# Shaping a nanobody against a DUF413 protein

The nanobody covers a mostly helical surface, with adjoining loops, on a DUF413 domain-containing protein from Oceanospirillales. Every structure and effect on binding described here comes from computation, not measurement.

Target: METLVGLNKTEFFPYYDDMHFPYGFARSGYFTKRQAEILTSYGRHLRELWTEEVLPKNKVEKSFVKVCQGKAAAESEIEKTWLAYLGAVKQVTSTMYTSYWHDVDDSTTEHID

Starting nanobody: QVQLVESGGGSVQAGGSLRLSCAASGSYAFIRMFGWFRQAPGKEREGVAALNRFSRSTYYANSVKGRFTVSLDNAKNTVYLQMNSLKPEDTALYYCAAGFVAGADALDPSGYDYWGQGTQVTVSA

Here is the predicted structure of the unmutated complex.
Amino acid sequence: METLVGLNKTEFFPYYDDMHFPYGFARSGYFTKRQAEILTSYGRHLRELWTEEVLPKNKVEKSFVKVCQGKAAAESEIEKTWLAYLGAVKQVTSTMYTSYWHDVDDSTTEHID
Amino acid sequence: QVQLVESGGGSVQAGGSLRLSCAASGSYAFIRMFGWFRQAPGKEREGVAALNRFSRSTYYANSVKGRFTVSLDNAKNTVYLQMNSLKPEDTALYYCAAGFVAGADALDPSGYDYWGQGTQVTVSA
């Protein structure tokens, strides 16, 4: 089991996102093998920090939270991985949305907000 | 894909109150921030109030602090803007917005990915 410095409080269960990546992170084409390992091993804890459900307890977690808040640029492998994950989720969601709008555009405008 | 639908706009005399609603639907599981923005004719869109969906932290423009309150109803997935002590300067088209990633400034429109069509608020003297 890989342990990143300062991230010893991890969930016992692997993290998956089958809704957006039904074949897993590694086979999605969005993540390196290392990024996929980080998401699987730490993603539950990273999500809890990102949602602010838990408070950061050390320098690594505090830095991560600052990056999530847009107060610092991503520098660590963990920070870059989490931001890459959020970007991939947004891209997958946008692609599905574009397909649906093409089918619905007969009677409504794309600007129904 | 997230859709946002505003309601509750209208006309009111100065000193009155209005409550705006923004119902969110679609793939909103990763939405971190909800924001209320407004744009008066001939002016740039400006941030009014924002709420972190997870922590429920709130943010307000100085011009509305103490008068406006943003809130979230988790059961209805609806964000509200309670506007009290309204002034003619509050007249604008009000937009609801949602964002995946927080920007450095919760009231900066560039940090928001999805936008409603807007609801008009008119405050007469």
């Amino acid at each position: 089991m890989e342990t990143l410095v300062g991230l010893n409080k991890t969930e016992f269960f692997p993290y998956y996102d089958d809704m957006h990546f039904p074949y897993g992170f590694a086979r999605s084409g969005y993540f390196t093998k290392r990024q996929a390992e980080i998401l699987t091993s730490y993603g539950r804890h990273l999500r809890e920090l990102w949602t602010e459900e838990v408070l950061p307890k050390n320098k690594v977690e505090k830095s991560f939270v600052k990056v999530c808040q847009g107060k610092a640029a991503a520098e660590s492998e963990i920070e870059k991985t989490w931001l890459a994950y959020l970007g991939a989720v947004k891209q997958v969601t946008s692609t599905m949305y574009t397909s649906y709008w093409h089918d619905v555009d007969d009677s409504t405008t794309e600007h129904i907000d | 894909q997230v859709q946002l639908v505003e309601s509750g706009g209208g006309s009111v005399q100065a000193g009155g109150s209005l409550r705006l609603s923004c119902a969110a639907s679609g793939s909103y599981a990763f939405i971190r921030m909800f924001g209320w923005f407004r744009q008066a004719p001939g002016k740039e869109r400006e941030g009014v109030a924002a709420l972190n969906r997870f922590s429920r932290s709130t943010y307000y423009a100085n011009s509305v602090k103490g008068r406006f309150t943003v809130s979230l109803d988790n059961a209805k997935n609806t964000v509200y803007l309670q506007m009290n002590s309204l002034k003619p300067e509050d007249t604008a088209l009000y937009y609801c917005a949602a964002g995946f990633v927080a920007g450095a400034d919760a009231l900066d429109p560039s940090g928001y990915d999805y936008w409603g069509q807007g609801t008009q608020v008119t405050v007469s003297a």

Numbering is sequential along each chain, not by an antibody scheme. Each step makes replacements in the incumbent, the best nanobody so far.

## The three binding loops

In which direction does Phe30Trp/Arg32Met/Phe54Leu, in CDR1 and CDR2, push predicted binding? The starting nanobody has no reliable placement, so its contacts are unknown. The push is downward. The variant is also poorly placed, leaving no contacts to explain the loss.

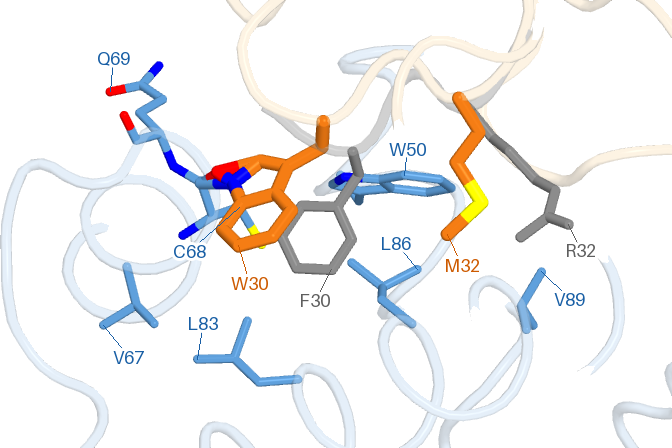
Phe30Trp/Arg32Met near target Trp50 and Leu86, the old binder overlaid on the new pose, with old side chains gray, new ones orange and target residues blue. Each close-up shows one of several predicted models, with close polar atoms joined by dashes; the text goes by what most predictions agree on, which may be fewer bonds.

Would Phe30Pro/Arg32Phe, both in CDR1, bind less well than the incumbent? Yes, less well by prediction. Proline restricts the backbone and phenylalanine removes a charge, but the docking is too uncertain to assign a cause.

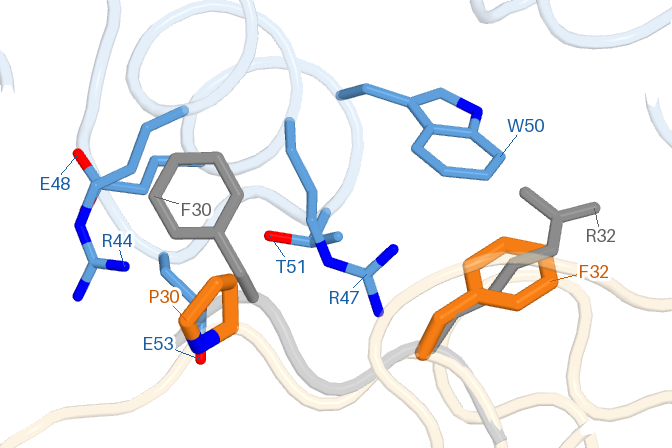
Phe30Pro/Arg32Phe near target Arg47 and Trp50, the old binder overlaid on the new pose.

Is the nanobody a worse binder after Phe54Thr/Val101Phe/Ala102Glu, spanning CDR2 and CDR3? Yes, it is expected to bind worse. Again, no dependable contacts show why.

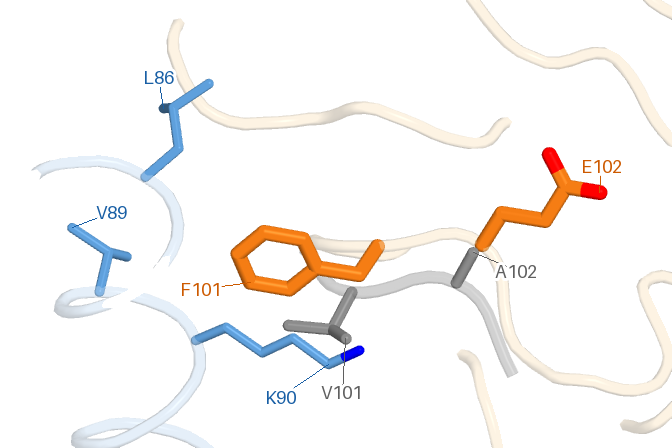
Val101Phe/Ala102Glu near target Leu86, Val89 and Lys90, the old binder overlaid on the new pose.

Is it true that the aromatic replacements Phe30Trp/Arg32Phe/Ser55Tyr leave binding unaffected? No, computed binding drops. Extra rings in CDR1 and CDR2 fail to settle the nanobody, and the starting design remains the incumbent.

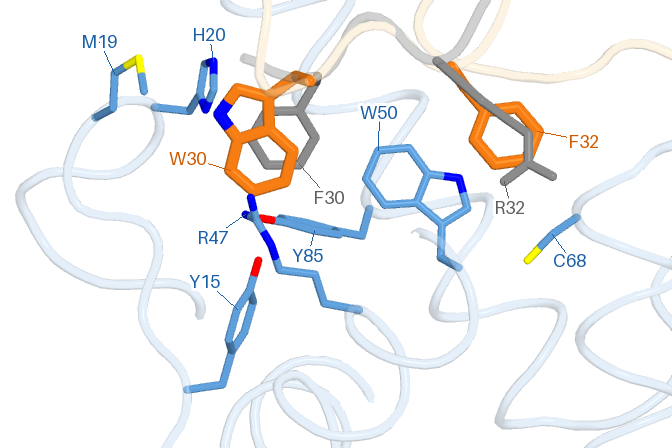
Phe30Trp/Arg32Phe with target His20, Trp50 and Tyr85.

Can Asn52Asp/Asp108Ser, which adds a negative charge to CDR2 and removes one from CDR3, out-bind the incumbent? Yes, by a large predicted margin, and it becomes the incumbent. The nanobody now has a credible placement, yet neither new residue makes a consistent target contact. The benefit may be indirect, and neither replacement can be credited alone.

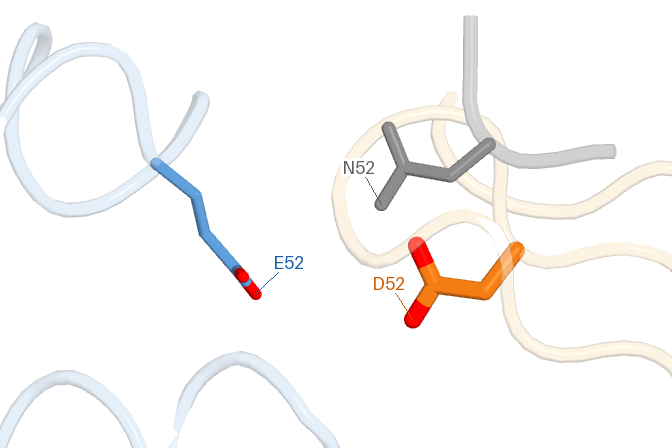
Binder Asn52Asp with target Glu52.

## CDR1, CDR3 and the surface around target Trp50

Which way does Phe30Leu/Arg32Val/Gly103Thr move binding? Binder Phe30 nestles among target His20, Arg47, Trp50, Tyr85, Leu86 and Val89. Binder Arg32 forms a salt bridge with target Glu52, hydrogen-bonds to the Trp50 backbone and rests against Cys68 and Gln69. Binder Gly103 grazes target Gln69 and Gly70.

Predicted binding falls steeply, and the placement becomes unreliable. Losing both the ring and arginine's polar bonds is a likely cause.

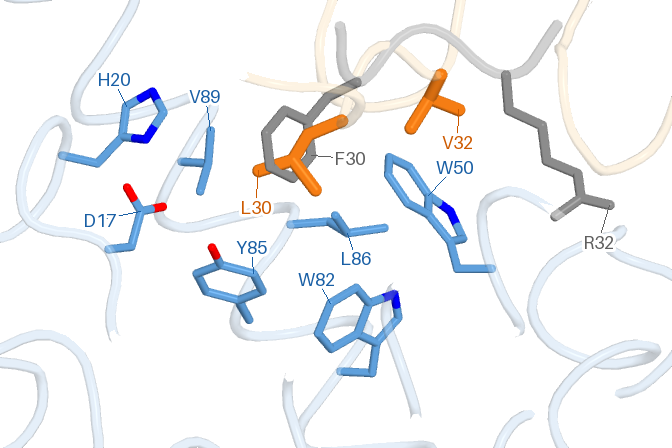
Phe30Leu/Arg32Val with target His20, Trp50, Tyr85 and Leu86.

Would Ala104Leu/Ala106His in CDR3 weaken binding? Binder Ala104 brushes target Gly70, while Ala106 has no regular partner. No, the variant is predicted to bind about as well, and it is not kept.

Leucine meets target Ala72 and Ala73, histidine hydrogen-bonds to the target's Gln69 backbone, and binder Val101 reaches target Leu83. Binder Asp52, however, now lies near target Glu52, and their repulsion may offset these gains.

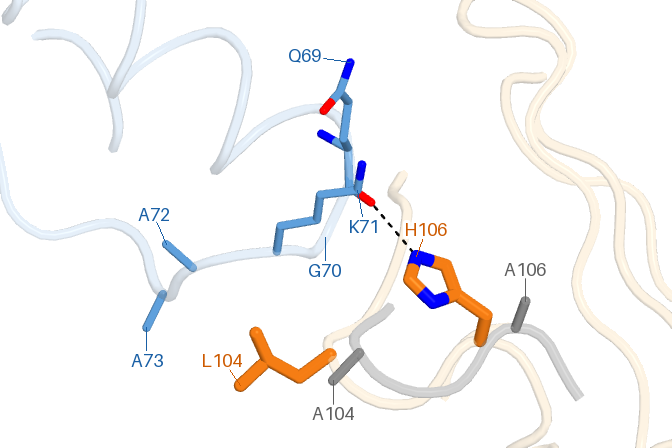
Ala104Leu/Ala106His with target Gln69 through Ala73.

Does Ser27Gly/Asp113Ala/Tyr114Arg make a worse binder? In CDR3, Asp113 lies against target Lys90 in a salt bridge, and Tyr114 skims target Lys90 and Thr93. CDR1's Ser27 just reaches that threonine.

Yes, far worse in the model, with no trustworthy placement. Removing an acid and adding a positive charge beside the lysine plausibly both hurt.

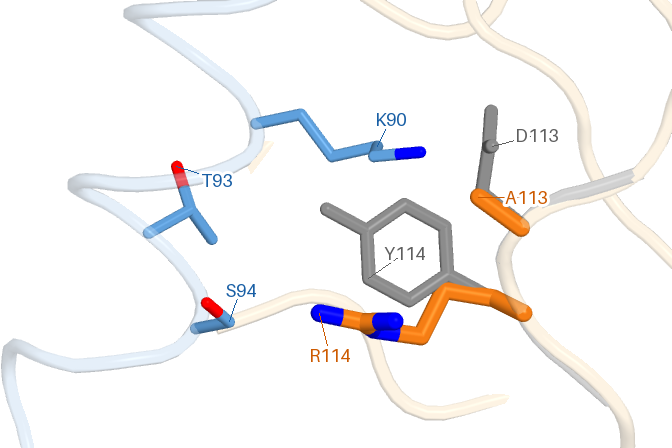
Asp113Ala/Tyr114Arg near target Lys90 and Thr93, the variant overlaid on the earlier design's pose.

## Around target Glu52 and Gln69

Is binding unaffected by Arg32Lys/Phe54Val/Tyr114Trp? Binder Arg32 links target Glu52 and the Trp50 backbone, binder Phe54 leans on target Trp50 and Thr51, and binder Tyr114 makes only glancing contacts.

No, computed binding drops sharply and the docking becomes uncertain. Lysine keeps the charge but may miss arginine's hydrogen-bond geometry, while valine offers less surface than phenylalanine. Neither effect is isolated.

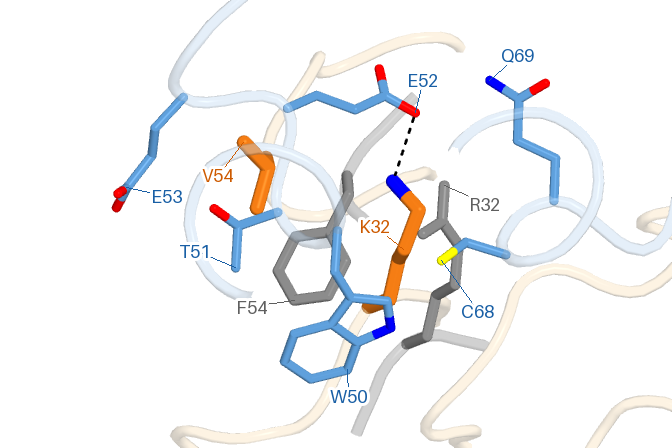
Arg32Lys/Phe54Val with target Trp50, Thr51 and Glu52.

Can Ser55Asn/Ala102Ser/Gly103Lys beat the incumbent? Binder Ala102 sits against target Gln69. Binder Ser55 and Gly103 brush that glutamine, along with target Glu52 and Gly70 respectively.

No, it is predicted to fall far short, and loses its defined placement. This stretch of the target may leave little room for larger or more polar side chains.

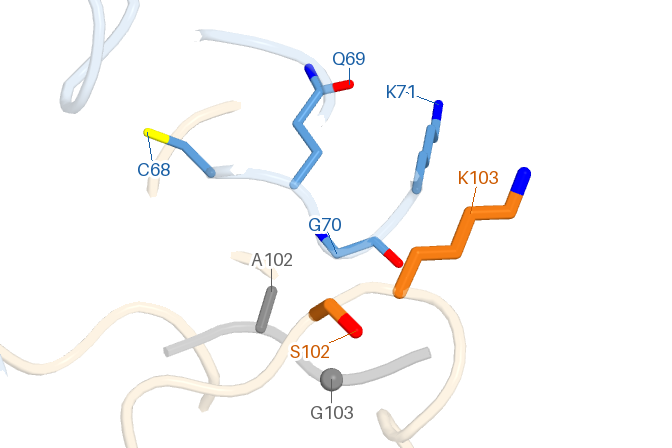
Ala102Ser/Gly103Lys near target Gln69, Gly70 and Lys71, the variant overlaid on the earlier design's pose.

## The target's Leu86 helix and neighboring loop

Where does Phe30Tyr/Phe100Tyr push binding? Binder Phe30 occupies the patch around target Trp50 and Tyr85, and CDR3's Phe100 covers target Val89 and Lys90. Nowhere: predicted binding stays about level, and the incumbent stands.

Binder Tyr30 keeps the ring's contacts and adds hydrogen bonds to target Asp17, Arg47 and Tyr85, while binder Tyr100 loses target Val89. That loss, or the cost of stripping water from a hydroxyl, may cancel the new bonds.

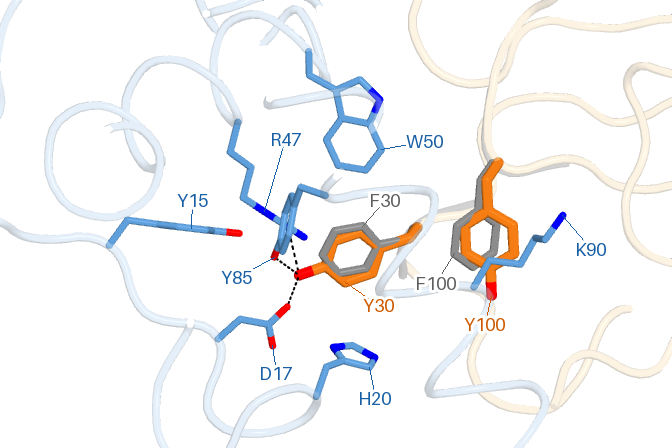
Phe30Tyr/Phe100Tyr with target Asp17, Arg47, Tyr85 and Lys90.

Would Ser57Asp/Val101Ile/Ala106His bind less well? Binder Val101 touches target Leu86, while Ser57 in CDR2 and Ala106 in CDR3 lack lasting contacts. No, it is expected to bind better, and all three replacements carry forward.

The aspartate forms a salt bridge with target Lys71, isoleucine stays against target Leu86, and histidine bonds to the target's Gln69 backbone. Binder Ser55 also settles against that glutamine. Since the histidine appeared earlier in a tie, the salt bridge is an appealing but unproven explanation.

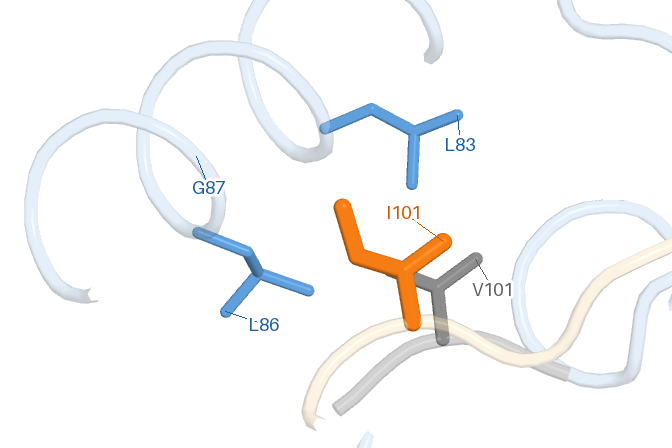
Val101Ile with target Leu83, Leu86 and Gly87.

Is the nanobody worse after Ala29Leu/Ile101Phe/Gly103Asp? CDR1's Ala29 contacts target Glu110, binder Ile101 meets target Leu86, and binder Gly103 skims target Gly70. Yes, modelled binding is worse.

Phenylalanine spreads across target Leu83, Leu86 and Gly87, but leucine and aspartate only graze target Trp50 and Gly70 respectively, and binder Ser55 loses its fit against target Gln69. Added bulk or charge may disturb how the loops sit.

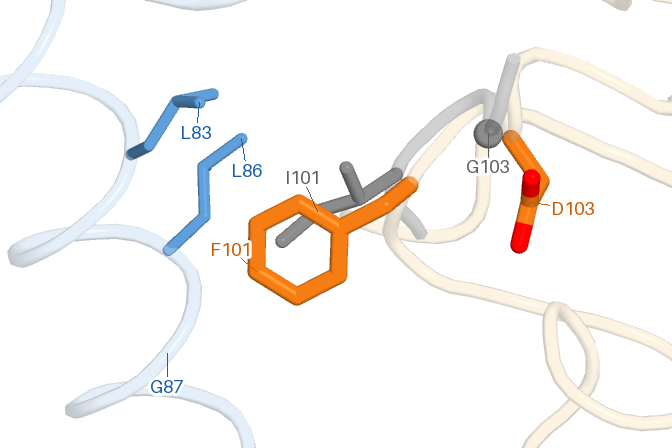
Ile101Phe/Gly103Asp with target Leu83, Leu86 and Gly87.

## CDR1 and the base of CDR3

Does Gly26Ile/Asp113Glu leave binding unchanged? CDR1's Gly26 has no stable contact, while binder Asp113 pairs with target Lys90. No, predicted binding drops.

Isoleucine finds no partner, and glutamate still touches the lysine but lacks the salt bridge. This suggests that the acid's length matters as well as its charge.

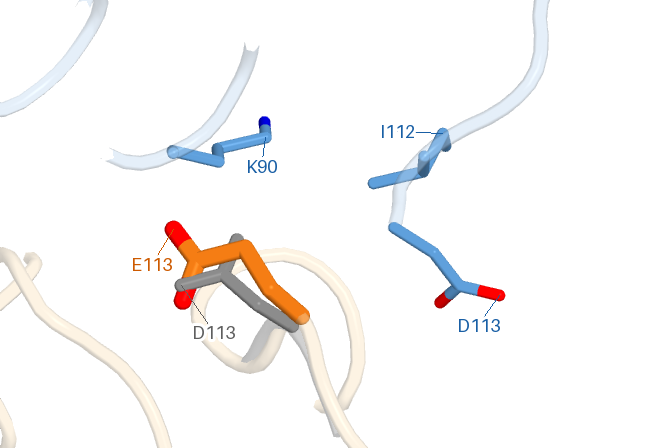
Binder Asp113Glu with the target's Lys90, Ile112 and Asp113.

Can Ser27Lys/Phe30Ile/Asp113Trp out-bind the incumbent? Binder Ser27 now has no regular contact, Phe30 fills the patch around target Trp50, and binder Asp113 holds target Lys90. No, it falls far short in the prediction.

The nanobody shifts, bringing its His106 against target Gly70. The new lysine finds no partner, isoleucine retains only target Leu86 and Val89, and tryptophan meets target Lys90 without a salt bridge. Weakening two anchors together probably explains the drop.

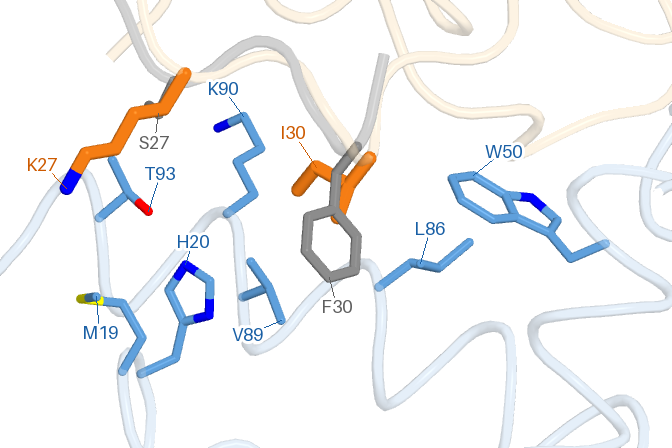
Ser27Lys/Phe30Ile with target Trp50, Leu86, Val89 and Thr93.

In which direction does Ala29Glu/Ile31Val/Gly99Val push binding? Binder Ala29 touches target Glu110, while Ile31 in CDR1 and Gly99 in CDR3 have no persistent target contacts. Upward, by prediction, and the replacements are kept.

Glutamate lightly brushes target His20 and Trp50, neither valine engages the target consistently, and binder Ser55 loses its fit against target Gln69. The contacts do not explain this gain, though a change in loop shape might.

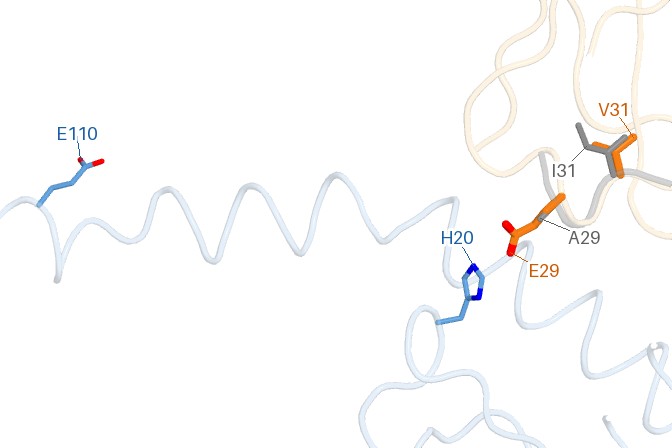
Ala29Glu/Ile31Val with target His20 and Glu110.

## The whole interface

The best design carries Ala29Glu/Ile31Val/Asn52Asp/Ser57Asp/Gly99Val/Val101Ile/Ala106His/Asp108Ser. It has a confidently modelled interface and is predicted to bind far better than the start.

Its sequence: QVQLVESGGGSVQAGGSLRLSCAASGSYEFVRMFGWFRQAPGKEREGVAALDRFSRDTYYANSVKGRFTVSLDNAKNTVYLQMNSLKPEDTALYYCAAVFIAGADHLSPSGYDYWGQGTQVTVSA

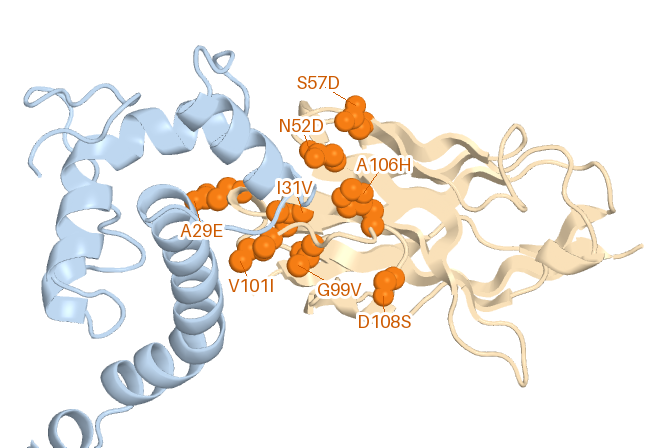
The final complex, with the target pale blue, the binder pale orange and side chains that differ from the start as orange spheres.

The predictions favor an aromatic ring at binder position 30, set among target His20, Trp50, Tyr85, Leu86 and Val89, and arginine at 32 to link target Glu52 with the Trp50 backbone. Hydrophobic side chains extend this core: binder Phe54 on target Trp50 and Thr51, binder Phe100 on target Val89 and Lys90, and binder Ile101 on target Leu83 and Leu86.

Around it, they favor aspartates at binder positions 57 and 113, facing target Lys71 and Lys90, and histidine at 106 for the target's Gln69 backbone. Binder Asp52 and Ser108 are favored as a pair, despite the aspartate's nearness to target Glu52.

The predictions disfavor variants that replace binder Arg32, Phe54 or Asp113, remove the aromatic ring at 30, or enlarge Ala102 or Gly103, although each change comes only in combination with others. Extra bulk or extra contacts alone do not ensure better predicted binding.